Editing a nanobody against a fungal SUMO family protein

Target: MSDTENTGGSPPAAEAGPKEEKGTHINVKVSDGTQEVFFKVKRNTKFRRLMEAFAKRQGTSPDTMRFLVDGGRVHADQTPEDLDMDDGDTIEAHRAQIGGCL

Starting nanobody: EVQLVESGGGLVQPGGSLRLSCTASGMRFPIRSMGWYRQAPGNQRELAATISSGGSTNYADSVKGRFTISRDKNTVYLQMNSLKPEDTAVYYCHLLLEYSDDVFLEYWGQGTQVTVSS

Folding the sequences together gives this model.
Amino acid sequence: MSDTENTGGSPPAAEAGPKEEKGTHINVKVSDGTQEVFFKVKRNTKFRRLMEAFAKRQGTSPDTMRFLVDGGRVHADQTPEDLDMDDGDTIEAHRAQIGGCL
Amino acid sequence: EVQLVESGGGLVQPGGSLRLSCTASGMRFPIRSMGWYRQAPGNQRELAATISSGGSTNYADSVKGRFTISRDKNTVYLQMNSLKPEDTAVYYCHLLLEYSDDVFLEYWGQGTQVTVSS
Repeated sequence: MSDTENTGGSPPAAEAGPKEEKGTHINVKVSDGTQEVFFKVKRNTKFRRLMEAFAKRQGTSPDTMRFLVDGGRVHADQTPEDLDMDDGDTIEAHRAQIGGCL
Repeated sequence: EVQLVESGGGLVQPGGSLRLSCTASGMRFPIRSMGWYRQAPGNQRELAATISSGGSTNYADSVKGRFTISRDKNTVYLQMNSLKPEDTAVYYCHLLLEYSDDVFLEYWGQGTQVTVSS
């Protein structure tokens, strides 16, 4: 029970998190519907690293997850720049379907 | 799961002192920095103090000389001396974990109220 406590994942009352200067890093939120993890990444960072970090945080591998931006699949070799992402954008994380009957 | 447990807030008279603490647990990645941000009513959240894994500190100009940040492993402390009414705010523990040189994970505490008033 206590191992699932959501501490520090939600910014308190702040709009879209802390203000950042326009620069090399953007804030990206990854949500699986129950938890939110806030990442700071460069616009040219491949999503593979973010996907690995998110999955490793959950004790699993990125192969068990799929990631969506605005309903479109995000691939590991893409970057925030490739998707023209803005600071504060959200990536949705879902369990990947591995079986053949889905 | 990462947890941040904050303590030490409260009501204090001007010129008084408080010591905030925040303990982080459940990390799977090394700590890059810990610190404190604060948000007064009607204002945006602003830096108060941070300390990096290497021990480098950064302070807002408004608190230099009065606040001291320190860290012992997974616990960060903010010693606040000579408190002024303008220091009244909710103070949030801030944790930054480093996955790689260009990917960081950011966590916030739930906040602790500091009120400086007669």

The site on this SUMO protein spans strand residues, including Val37 to Lys42, the loop residue Thr45, and a helix running through Arg49 to Arg57. The nanobody meets it mainly with CDR3, which pairs backbone to backbone with target Phe38 and Lys40, while CDR1 touches the helix. Numbering is sequential along each chain, without an antibody scheme.

Structures and outcomes alike are computed, not measured: changes in binding express how a structure prediction model rates each variant's interface. Each step is compared with the working design, the best so far, and edits carry forward only where stated.

Step 1. What does F104L + E106R do in CDR3?

Prediction: a large loss. Binder Phe104 packs against target His25 and Lys40, and Glu106 forms a salt bridge with Lys40. The variant has no reliable pose. A smaller side chain at 104 and a positive charge beside that lysine could each be responsible.

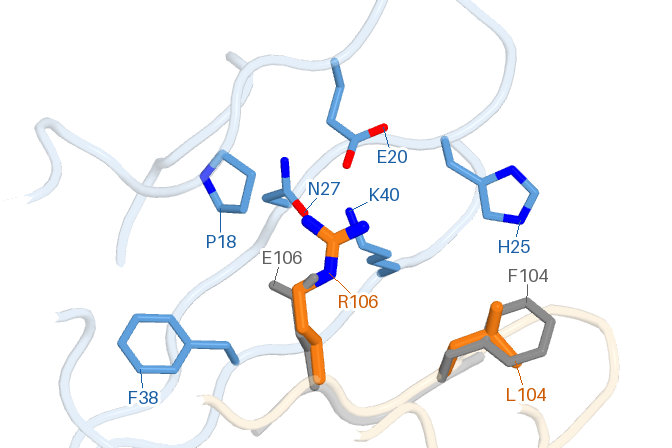
F104L + E106R on the earlier pose near target His25, Phe38 and Lys40, with old side chains gray, new ones orange and target residues blue. Here and below, any dashes link polar atoms that lie close in one sampled model; a bond that most other predictions lack is treated as absent in the text.

Step 2. How does V103I + L105F fare in CDR3?

Prediction: it comes out far ahead and becomes the working design. Binder Val103 touches target Phe39 and Val41; Ile103 reaches Phe39, Thr45, Arg49 and Leu50. Phe105 keeps leucine's contacts with target Val37 and Phe39 and adds Ala53 and Arg57. The larger hydrophobic pair probably fills the groove between strand and helix better. The pose shifts, giving binder Ser100 a hydrogen bond to target Arg49, while binder Arg28, Phe29 and Tyr99 lose some helix packing.

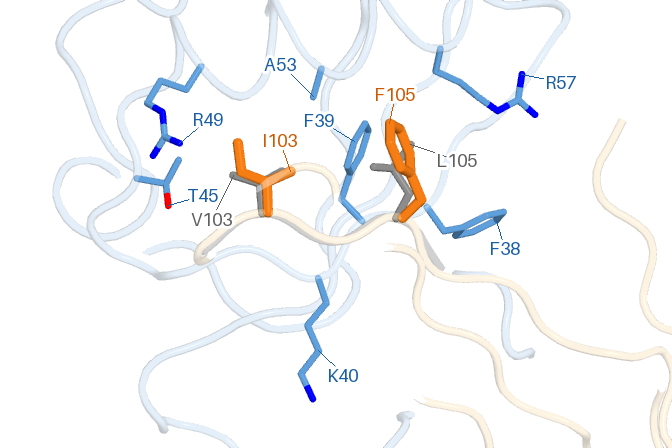
V103I + L105F with target Phe39, Thr45, Arg49, Ala53 and Arg57.

Step 3. What follows from D102Y in CDR3?

Prediction: the effect is strongly negative. Binder Asp102 hydrogen-bonds to target Thr45 and forms a salt bridge with Arg49. Tyrosine loses both, though it keeps the backbone bond to target Lys42 and packs against Lys42, Asn44, Thr45 and Arg49. Wider packing seems a poor substitute for a well-placed carboxylate.

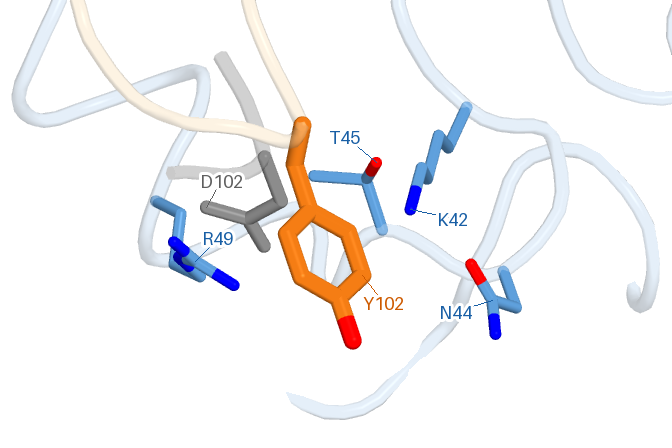
D102Y with target Lys42, Asn44, Thr45 and Arg49.

Step 4. What about S100I + D101E in CDR3?

Prediction: far inferior by the score. Binder Ser100 hydrogen-bonds to target Arg49, whereas Asp101 only grazes target His25 and Lys42. The model cannot place the variant with confidence. Isoleucine's side chain cannot make serine's bond, a plausible cause, although the edits are not separated.

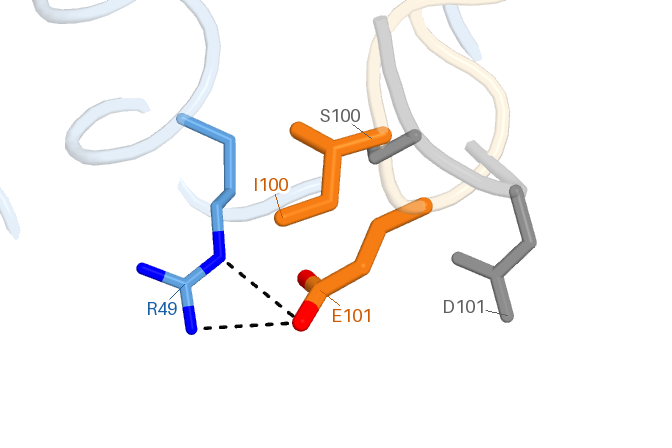
S100I + D101E with target Arg49.

Step 5. Where does F105R + Y107G leave the design?

Prediction: far behind, with no dependable pose. Binder Phe105 occupies the groove and Tyr107 hydrogen-bonds to target Arg57. Arginine would bring positive charge into a largely hydrophobic spot beside Arg57, and glycine has no side chain to bond with. Either could matter.

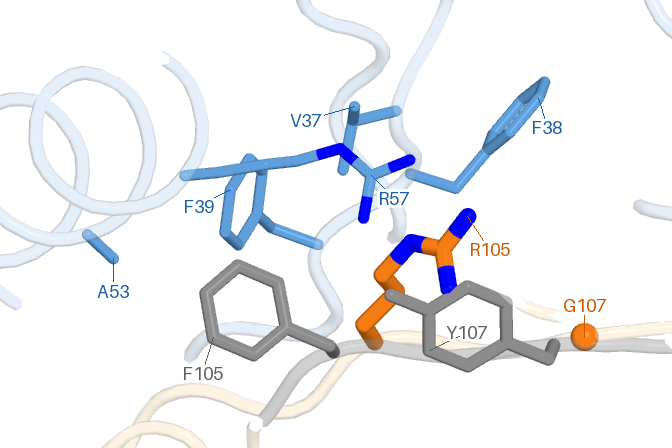
F105R + Y107G with target Val37, Phe39, Ala53 and Arg57.

Step 6. What is the effect of D102G + Y107L?

Prediction: strongly negative. The edits remove the binder groups that engage target Thr45, Arg49 and Arg57, and the resulting pose is uncertain. Step 3 suggests that losing Asp102 could be enough, leaving leucine's share unknown.

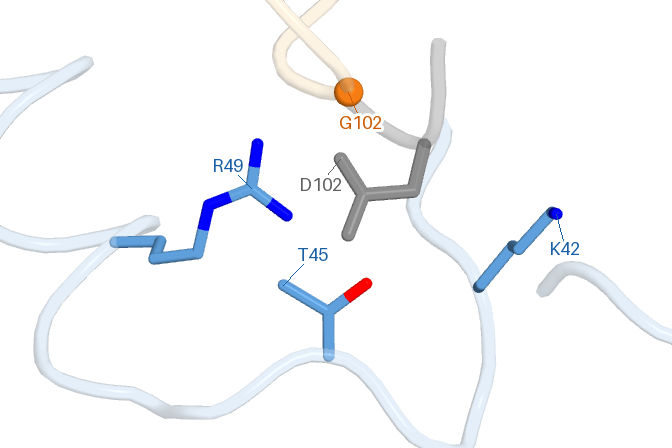
D102G on the earlier pose, with target Lys42, Thr45 and Arg49.

Step 7. How does D101Y + D102L compare?

Prediction: it falls far behind, without a trustworthy pose. Leucine is close to aspartate in size but cannot reproduce its bonds to target Thr45 and Arg49. The binder also loses two negative charges near a basic surface, which may contribute.

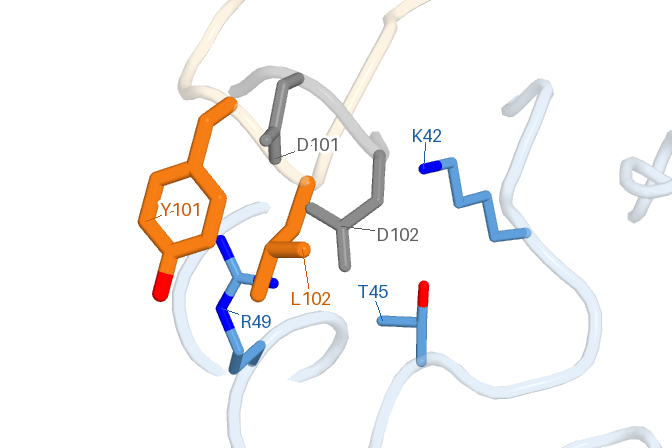
D101Y + D102L on the earlier pose, with target Lys42, Thr45 and Arg49.

Step 8. What does Y99R do in CDR3?

Prediction: a large loss. Binder Tyr99 lies against Ala53 and Lys56 on the target helix, and with arginine no convincing pose emerges. The helix already carries Arg49, Lys56 and Arg57, so charge repulsion may compound the loss of the ring.

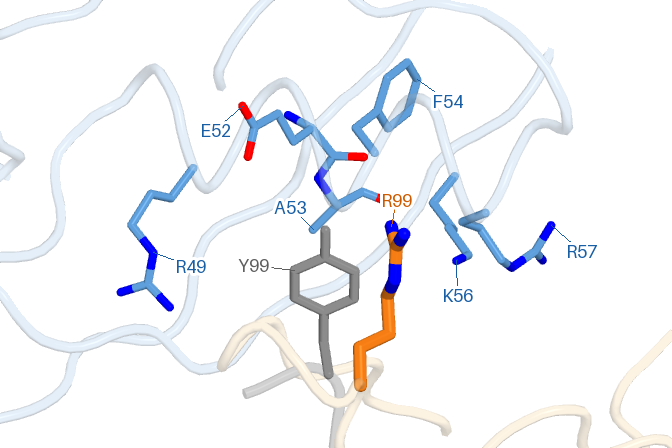
Y99R on the earlier pose, with target Arg49, Glu52, Ala53, Lys56 and Arg57.

Step 9. What happens with F29Y in CDR1?

Prediction: about level by the score, so the working design stays. Binder Phe29 packs against target Lys56, which tyrosine only brushes. This peripheral contact appears to count for little.

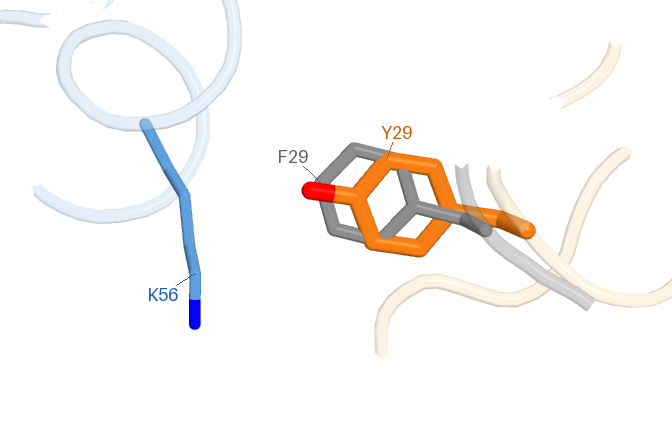
F29Y with target Lys56.

Step 10. How does D101N + D102A turn out?

Prediction: far inferior by the score. Binder position 101 stays at the fringe of the interface. Ala102 keeps the backbone bond to target Lys42 and the packing on Lys42 and Thr45, but loses the Thr45 hydrogen bond and Arg49 salt bridge. As in step 3, the missing carboxylate is the likely cause.

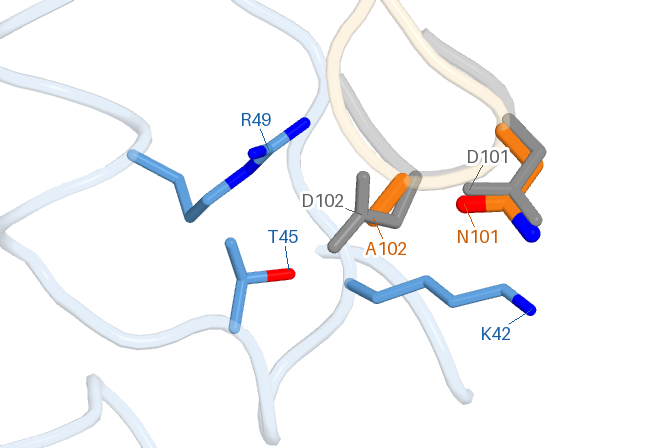
D101N + D102A with target Lys42, Thr45 and Arg49.

Step 11. What comes of R28K + F105L, in CDR1 and CDR3?

Prediction: a loss. Binder Lys28 keeps arginine's hydrogen bond to the backbone of target Arg57. Leu105 still touches target Val37, Phe39 and Arg57 but no longer Ala53. The pose shifts, and binder Glu106 gains a salt bridge with target Lys40. Poorer filling of the groove may outweigh that bridge, though the edit at 28 could contribute.

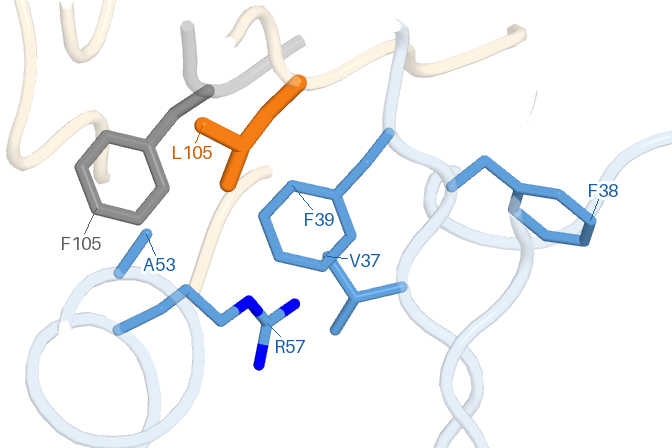
F105L with target Val37, Phe39, Ala53 and Arg57.

Step 12. How does Y99L + S100G perform?

Prediction: it comes out far behind, and its placement is unreliable. The binder gives up both the ring against target Ala53 and Lys56 and the hydroxyl that bonds to Arg49. Glycine may also loosen the loop.

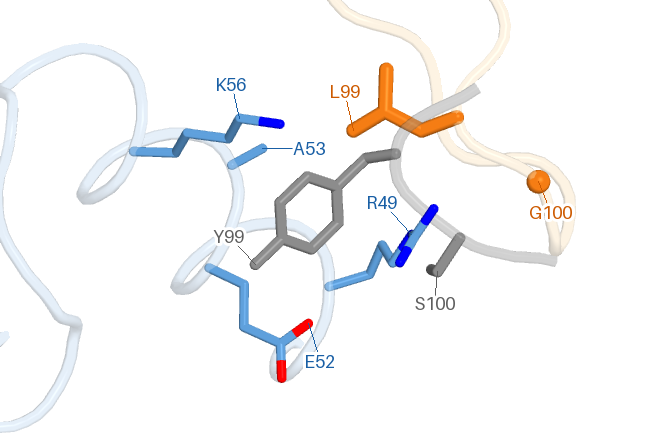
Y99L + S100G with target Arg49, Ala53 and Lys56.

Step 13. What does R32K + E106Q do, in CDR1 and CDR3?

Prediction: the effect is positive, and both edits join the working design. Binder position 32 has no lasting target contact before or after. Gln106 keeps glutamate's backbone bond and packing with target Phe38, adds packing on Phe39, and hydrogen-bonds to Asn27 and the Phe39 backbone. The pose shifts, and binder Ile103 picks up target Val41. An amide can donate hydrogen bonds as well as accept them, which makes Gln106 the likelier contributor, though it is not tested alone.

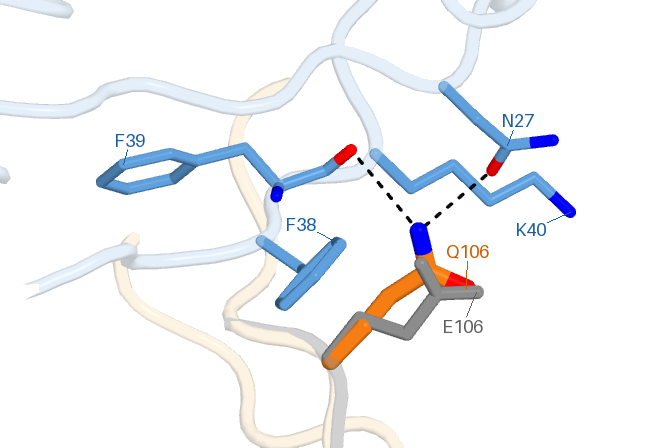
E106Q with target Asn27, Phe38, Phe39 and Lys40, the old binder laid onto the new pose.

Step 14. What results from Y107D in CDR3?

Prediction: superior by the score, so it is carried forward. Binder Tyr107's hydrogen bond to target Arg57 becomes a salt bridge from aspartate, with a shift in pose. Pairing this arginine with an opposite charge plausibly explains the gain.

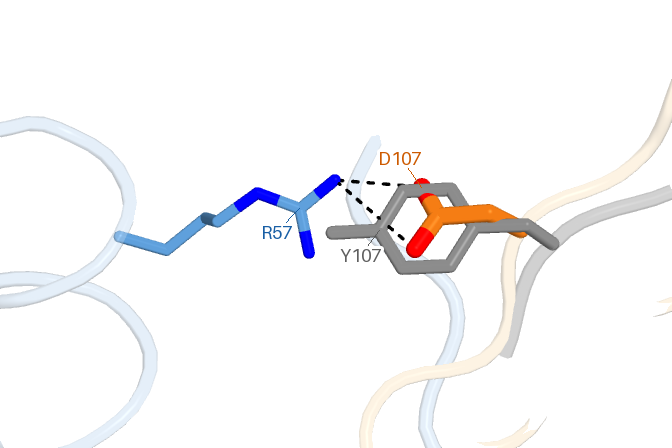
Y107D with target Arg57.

Step 15. How does Y99M + S100E fare?

Prediction: a large loss. Binder Met99 keeps tyrosine's contact with target Ala53, but Glu100 scarcely reaches target Arg49, to which serine hydrogen-bonds. Binder Asp102 also loses its hydrogen bonds to target Lys42 and Thr45, and Ile103 loses target Leu50. The pair seems to unsettle the loop despite offering a complementary charge.

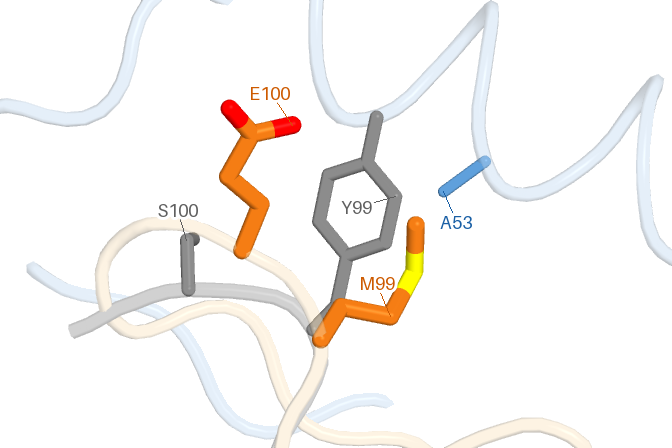
Y99M + S100E with target Ala53, the old binder laid onto the new pose.

Step 16. What is the effect of F104W + D107N?

Prediction: negative. Binder Trp104 retains the backbone bond and packing with target Lys40 and adds packing on His25, to which binder Asp101 gains a backbone hydrogen bond. Asn107, however, loses the salt bridge and hardly meets target Arg57. Given step 14, the lost charge is a likely cause, and tryptophan's own effect remains unknown.

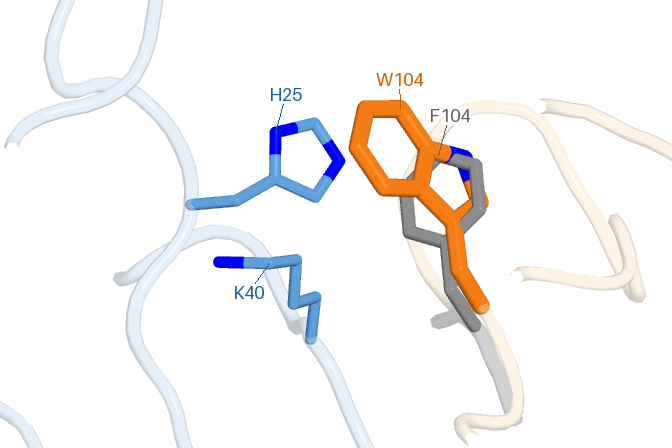
F104W + D107N with target His25 and Lys40, the old binder laid onto the new pose.

The best design overall carries R32K + V103I + L105F + E106Q + Y107D. It comes out far ahead of the start in the prediction, with a confidently modelled interface.

Final nanobody: EVQLVESGGGLVQPGGSLRLSCTASGMRFPIKSMGWYRQAPGNQRELAATISSGGSTNYADSVKGRFTISRDKNTVYLQMNSLKPEDTAVYYCHLLLEYSDDIFFQDWGQGTQVTVSS

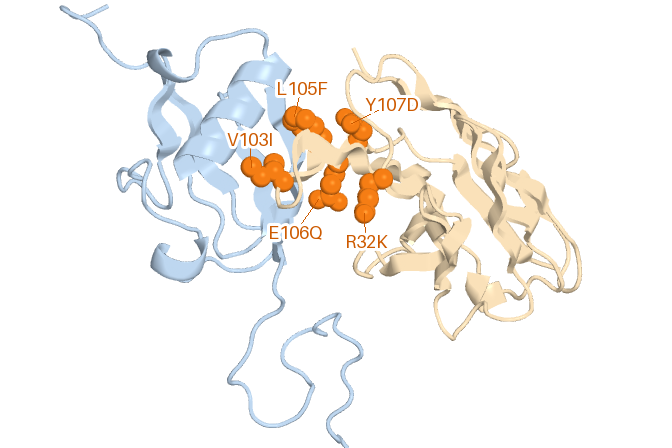
The final complex, with the target pale blue, the binder pale orange and side chains that differ from the start as orange spheres.

The predictions favor a CDR3 that runs along the target strand, with binder positions 102, 104 and 106 pairing with the backbones of target Lys42, Lys40 and Phe38. Between them, hydrophobic Ile103 and Phe105 fill the groove around target Phe39. Aspartates at binder 102 and 107 meet target Arg49 and Arg57, and glutamine at 106 offers hydrogen bonds to target Asn27 and the Phe39 backbone. Binder Tyr99 against the helix, the small polar Ser100 beside target Arg49, and Phe104 over target Lys40 are worth keeping, although the evidence for the last two comes only from paired edits.

The predictions disfavor removing either aspartate's charge, shrinking the binder's side chain at 105, or placing arginine against this basic surface. Extra bulk or negative charge appears useful only where it fits without costing existing polar bonds.